Edits to a minibinder against the Treponema ferric uptake regulation protein

Target sequence: MRSSIYHTETKDLVLECLKEQKERNLSVLDIMAYLKEHGSTANITTVYRILDKFEEDNTVMRHGAEDGKKALFQYIEPQAGCMHHLHVQCTQCGRIIHLDCDTMEKAIQHISKEHGIEITCSASLLYGICSDCLKKREKAVDKSEGKKL

Starting binder sequence: NNYDTSDAAIRFVYRRLLRAAKDKRLSRRLRQQIKDFLDYGFPKFGDVETLYYYYDLVKEALQ

The two are predicted to dock like this:
């Protein structure tokens, strides 16, 4: 059977990279580095095409940085279903937190029932500032005030 | 590495890479990689990080 030919070594390596680092938001350069470590000579355009297909079939979620100047990708667990979870990205460090607790599931159901909006994978990203970055921001403000600037 | 994300800086780097893709002082492999990125990856994904990655490679290669 020839179906395995459509799953090239490059596609499998990209998928393995994403699965091994599923708690991280990966850039194309991160993925290229992984491919190089595993003996791949695939060019960057091949990786972009693979990621485009993975996004189309919900294998990965694409995230942007706050300024829209970065393309980042994260593996979607098939059984987790990203369509039913809200995600929050820190605008300072890029960290992504998955909001999959019971309270947030009820909030998603409320939005669907009472406000008529079906939350989807492509629309499930919220932005904020994580507590670690808030602590760094508080330190920077204290220094600025101390310097009279 | 930090990079300037202003629109002016991005346009400057983009134009430099357009020229680098045709610059025979660079290897054919690097020129083709830059061309492929500018034709597909950058327009589709807006990947400024990769734009600056190639910019740094061009600067290093022409040193």
């Amino acid at each position: 059977m020839r179906s395995s030919i459509y799953h090239t070594e490059t596609k499998d390596l990209v998928l393995e990279c994403l699965k091994e680092q599923k708690e991280r938001n990966l850039s194309v350069l991160d993925i290229m580095a992984y491919l190089k470590e595993h003996g791949s000579t695939a060019n960057i355009t091949t990786v972009y095409r693979i990621l485009d297909k993975f996004e189309e079939d919900n294998t990965v979620m694409r995230h942007g940085a706050e300024d829209g100047k970065k393309a980042l990708f994260q593996y979607i667990e098939p059984q987790a279903g990203c369509m039913h979870h809200l995600h929050v990205q820190c605008t300072q460090c890029g960290r992504i937190i998955h909001l999959d607790c019971d309270t947030m599931e009820k909030a998603i159901q409320h939005i669907s029932k009472e406000h008529g909006i079906e939350i989807t994978c492509s629309a499930s990203l919220l932005y904020g500032i994580c507590s670690d970055c808030l602590k760094k921001r508080e330190k920077a403000v204290d220094k600025s005030e101390g310097k009279k600037l | 590495n930090n990079y300037d994300t202003s629109d002016a800086a991005i346009r400057f780097v983009y134009r430099r890479l357009l020229r680098a893709a045709k610059d025979k002082r660079l290897s054919r492999r690097l020129r083709q990689q830059i061309k492929d990125f500018l034709d597909y990856g950058f327009p589709k994904f807006g990947d400024v990080e990769t734009l600056y990655y190639y910019y740094d490679l061009v600067k290093e290669a022409l040193q």

The site on the target, a ferric uptake regulation protein, comprised helical residues, including L29, I44, T45, Y48, R49 and D52, and strand residues R62, K69, K70, A71 and F73. The binder's second helix lay against target T45, Y48 and D52, its third against L29 and I44, and its N-terminal region against K69. All structures and binding effects described here came from prediction, and none from experiment.

Each mutant was compared with the parent sequence, meaning the best design up to that point. Edits always refer to the binder.

I10Y/F45L was predicted to be deleterious. Binder I10, in the first helix, had touched target K69, while F45, in the second, had rested against target Y48, R62, A71 and F73. The mutant could not be placed reliably. Losing the aromatic ring may have mattered, but the edits were not separated.

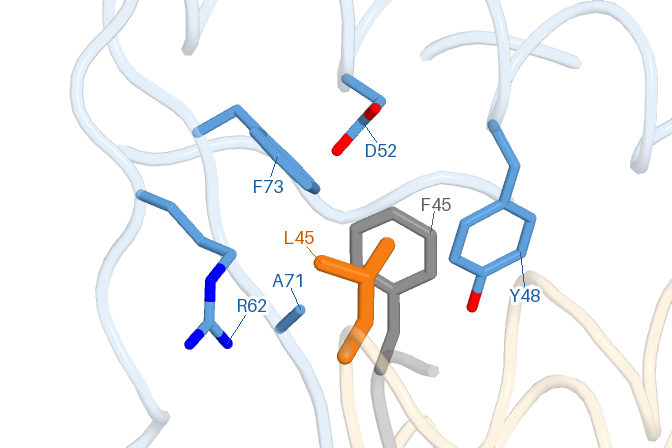
F45L beside target Y48, R62 and F73, with the old side chain gray, the new one orange and target residues blue. Each close-up shows one of several predicted models, with close polar atoms joined by dashes; the text follows the consensus of the predictions, so the two can differ.

D47L was also predicted to be deleterious. Binder D47, in the loop before the third helix, had hydrogen-bonded to target Y48. Leucine's side chain cannot do this, which may explain why no dependable complex emerged.

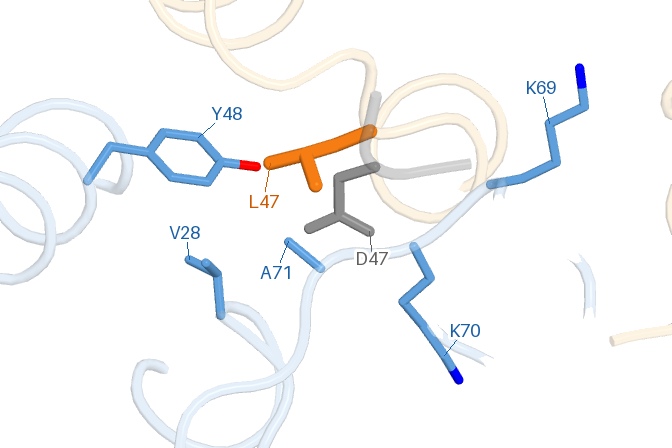
D47L with target Y48, K70 and A71.

Y40F was predicted to be beneficial and entered the parent sequence. This second-helix ring kept its contacts with target T45, Y48 and R49 and reached D52. Elsewhere, binder F45 met target D52, D47 met target A71, and T50 hydrogen-bonded to target Y48. Removing the hydroxyl perhaps let the ring settle without burying a polar group.

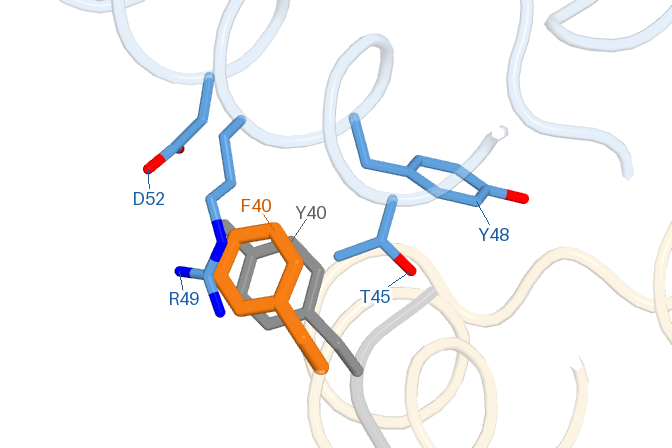
Y40F with target T45, Y48, R49 and D52.

For T5H/Y53F, the predicted effect was deleterious. Binder T5, in the N-terminal loop, had only grazed target D67 and K69, and Y53, in the third helix, had leaned on target L29. The mutant's placement was uncertain, so neither the new histidine nor the missing hydroxyl could be singled out.

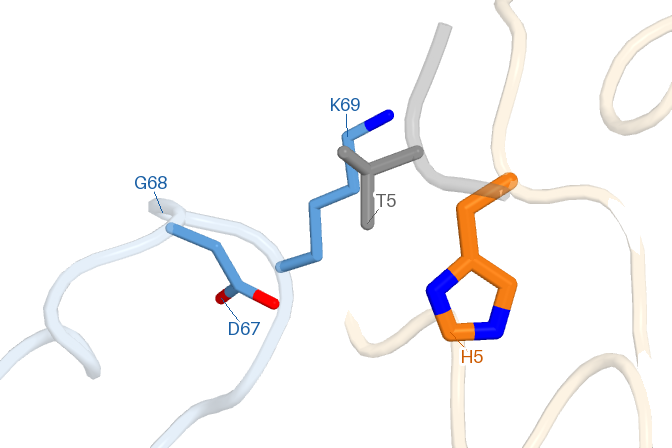
T5H near target D67, G68 and K69.

D47I/Y54L was predicted to be strongly deleterious and gave no reliable arrangement. It removed both the aspartate that bonded to target Y48 and the third-helix ring that covered target I44. Isoleucine probably shared leucine's drawback at position 47, though Y54L may have contributed.

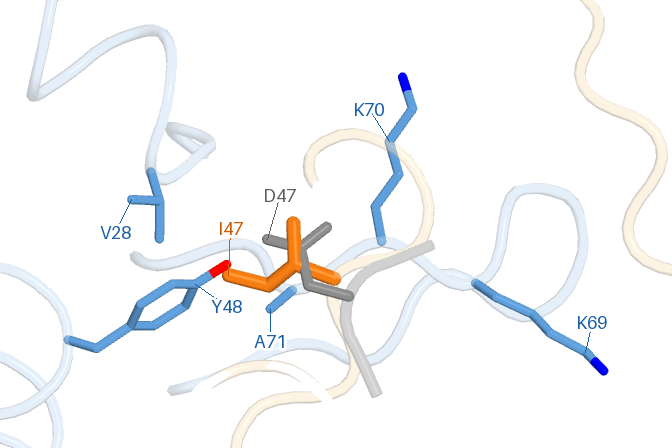
D47I, laid onto the earlier design's pose, with target Y48, K70 and A71.

D36Q/F40Q likewise had a strongly deleterious predicted effect. In the second helix, binder D36 had touched target T45, and F40 had spanned target T45, Y48, R49 and D52. The complex became uncertain. A flexible amide is plausibly a poor substitute for a broad ring, but neither edit was tested alone.

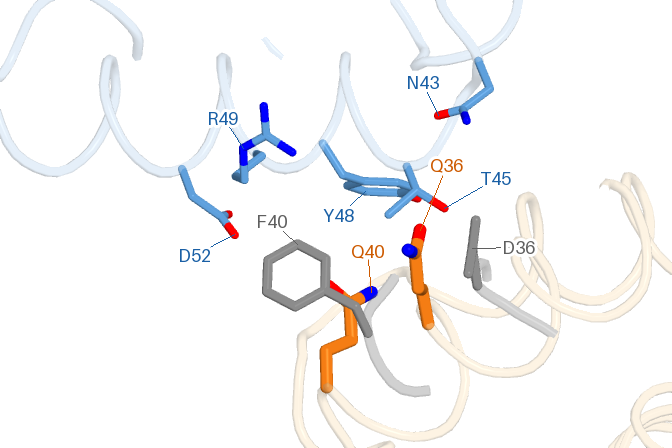
F40Q and D36Q with target T45, Y48, R49 and D52.

T5F/T50V was predicted to be strongly beneficial, and both edits were carried forward. Binder F5 lay against target K69, which threonine had only brushed. In the third helix, V50 gave up threonine's hydrogen bond to target Y48 and nestled against target L29 and I44. Binder Q33 also reached target N43. A ring suits lysine's hydrocarbon stem, and valine suits aliphatic neighbours, so either edit or both could explain the gain.

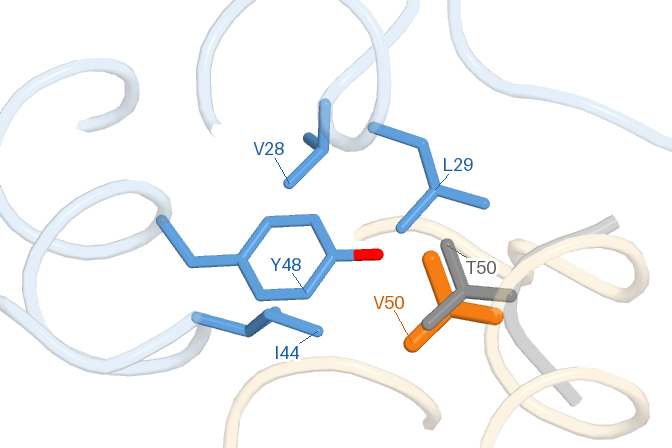
T50V with target V28, L29, I44 and Y48.

Y54T was predicted to be strongly deleterious. Tyrosine had covered target I44, whereas threonine made no lasting contact. Packing of binder Q33 on target N43 and of binder D47 on target Y48 also disappeared. The shorter side chain apparently could not bridge the gap.

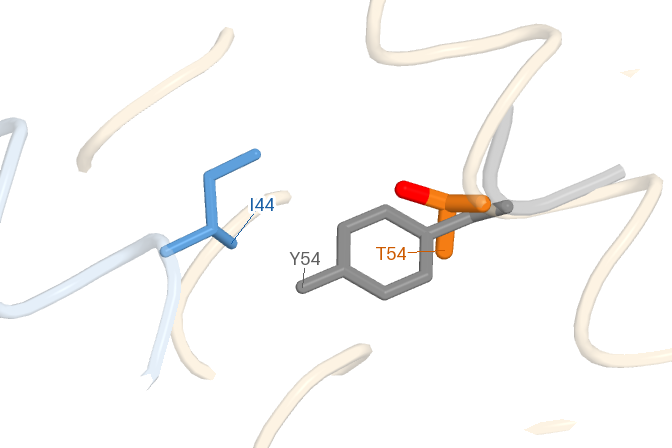
Y54T with target I44.

The prediction for F45A was strongly deleterious as well. The ring had sat among target Y48, D52, R62, A71 and F73, and with only a methyl group left, the binder had no well-defined position. This single edit suggested that filling that space was central to the interface.

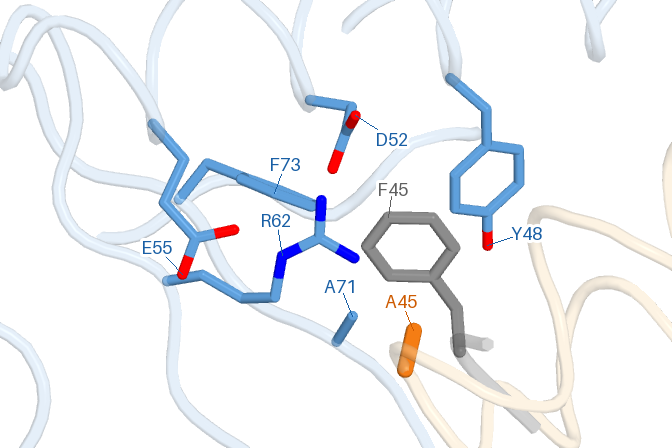
F45A with target Y48, D52, R62, A71 and F73.

F40M was predicted to be strongly deleterious. In the parent sequence, F40 touched target Y48, R49 and D52, while methionine touched T45 and Y48. Binder D47 gained contact with target K70, but the backbone hydrogen bonds joining binder F37 to target T45 and binder K44 to target R62 were lost, as was F45's contact with target D52. Hydrophobicity alone seemed insufficient, and the flat ring probably helped seat the whole helix.

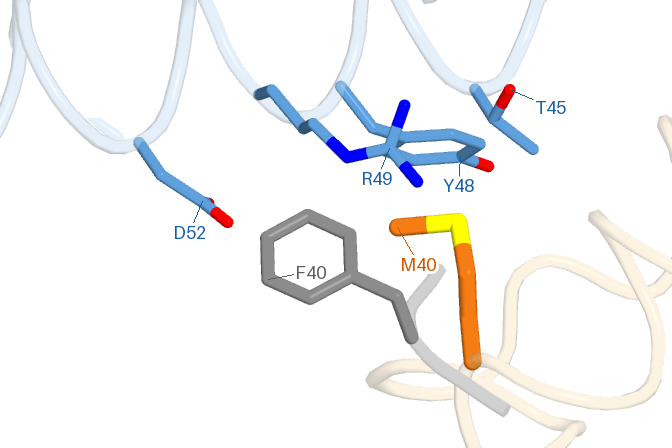
F40M with target T45, Y48, R49 and D52.

L26F was predicted to be neutral and was not kept. Neither side chain at this loop position engaged the target consistently, so the ring presumably had nothing to add.

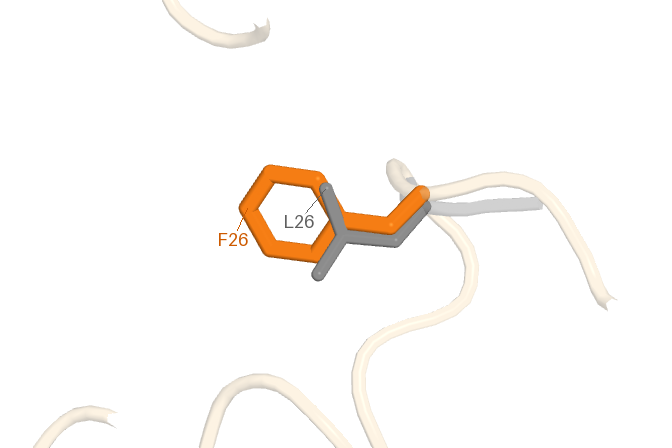
L26F, with no target residue close enough to be drawn.

A8K/P43E also came out neutral in prediction, leaving the parent sequence unchanged. These positions, in the first and second helices, made no persistent target contact before or after. Binder F5 lost its contact with target K69, without evident cost.

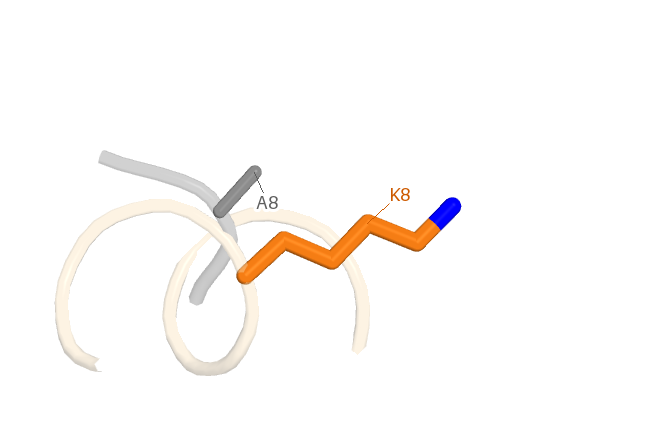
A8K, with no target residue near enough to show.

Y54G was predicted to be strongly deleterious, and no trustworthy complex formed. Glycine removed the side chain that covered target I44 and may also have loosened the third helix. As with threonine, a small residue seemed inadequate here.

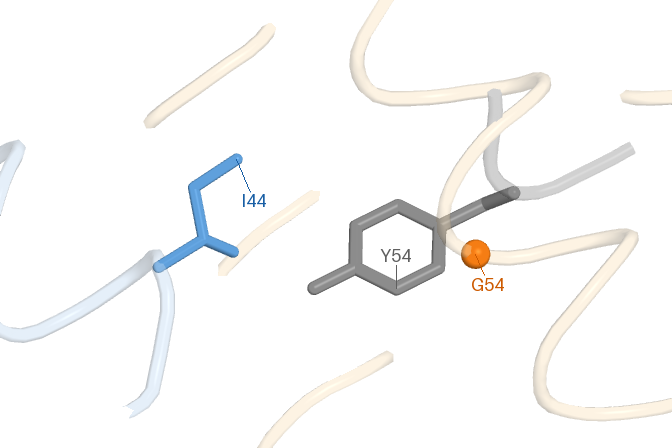
Y54G with target I44.

For D47N, the prediction was strongly deleterious. Aspartate had lain against target Y48 and hydrogen-bonded to it, and the mutant's position was unresolved. Asparagine is similar in size and still polar, so together with leucine and isoleucine it pointed to a need for the carboxylate, perhaps as a strong hydrogen-bond acceptor near the target's lysines.

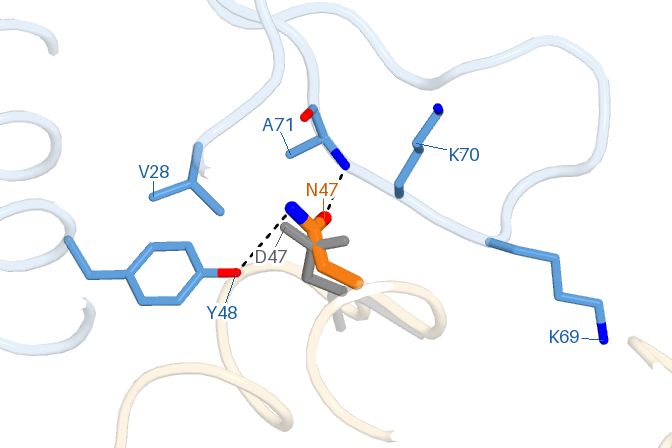
D47N with target Y48, K69, K70 and A71.

F45Q/Y54F was predicted to be strongly deleterious, again without a reliable placement. Glutamine replaced the ring lodged among target Y48, R62 and F73, while the ring over target I44 lost only its hydroxyl. Given F45A, position 45 was the likelier cause, but whether phenylalanine could serve at 54 remained open.

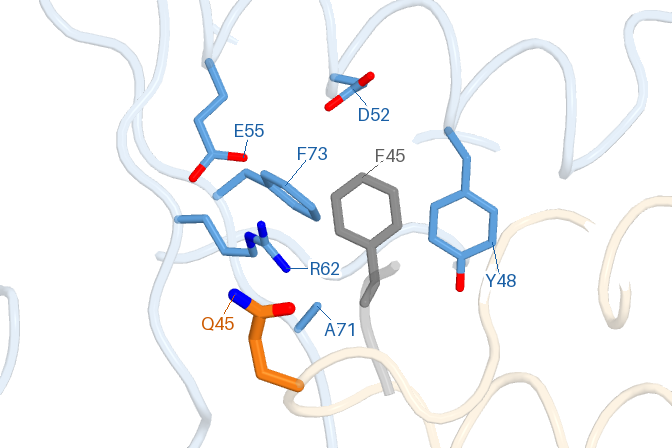
F45Q, laid onto the earlier design's pose, with target Y48, R62 and F73.

S6T/E49T was predicted to be beneficial, and both edits were kept. Loop position 6 had no sustained target contact either way. Binder E49, in the third helix, had touched target L29, formed a salt bridge with target K70 and shared a backbone hydrogen bond with target K69; threonine only skimmed these residues. Binder F5 gained contacts with target E66 and K70 and a backbone hydrogen bond to K69. Meanwhile, binder F45 left target A71, and D47 lost its contact and hydrogen bond with target Y48. A better-seated N-terminal loop may have outweighed these losses, but the contacts did not clearly explain the gain or assign it to either edit.

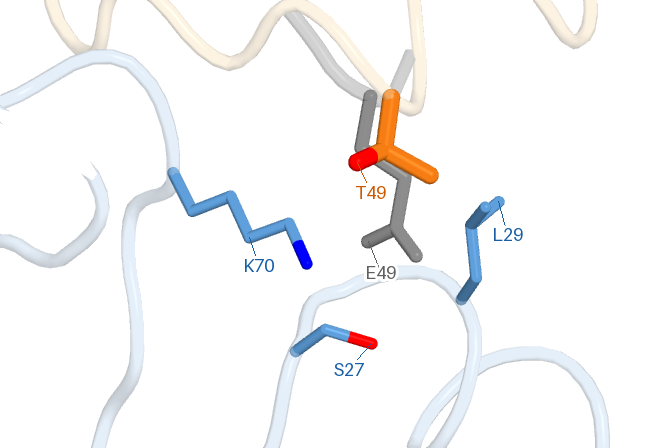
E49T with target S27, L29 and K70.

This mutant was the best design overall. It carried T5F/S6T/Y40F/E49T/T50V, had a confidently modelled interface, and was predicted to be a large improvement on the start.

Final binder sequence: NNYDFTDAAIRFVYRRLLRAAKDKRLSRRLRQQIKDFLDFGFPKFGDVTVLYYYYDLVKEALQ

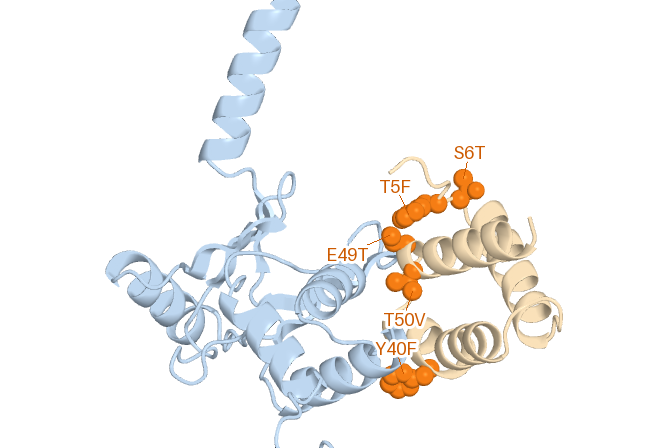
The final complex, with the target pale blue, the binder pale orange and side chains that differ from the start as orange spheres.

For this target, the predictions favored phenylalanines at binder positions 40 and 45, flanking target Y48, with the first extending to R49 and the second to R62 and F73. They favored a large ring at 54 against target I44, and aspartate at 47, which finally touched target K70 and hydrogen-bonded to the backbone of A71. Valine at 50, against target L29 and I44, and phenylalanine at 5, along target K69, were favored as a pair. The salt bridge from position 49 appeared dispensable, and edits away from the interface at 8, 26 and 43 offered nothing. The changes to avoid, by these predictions, were small residues at 45 or 54, a flexible chain in place of the ring at 40, and loss of the carboxylate at 47.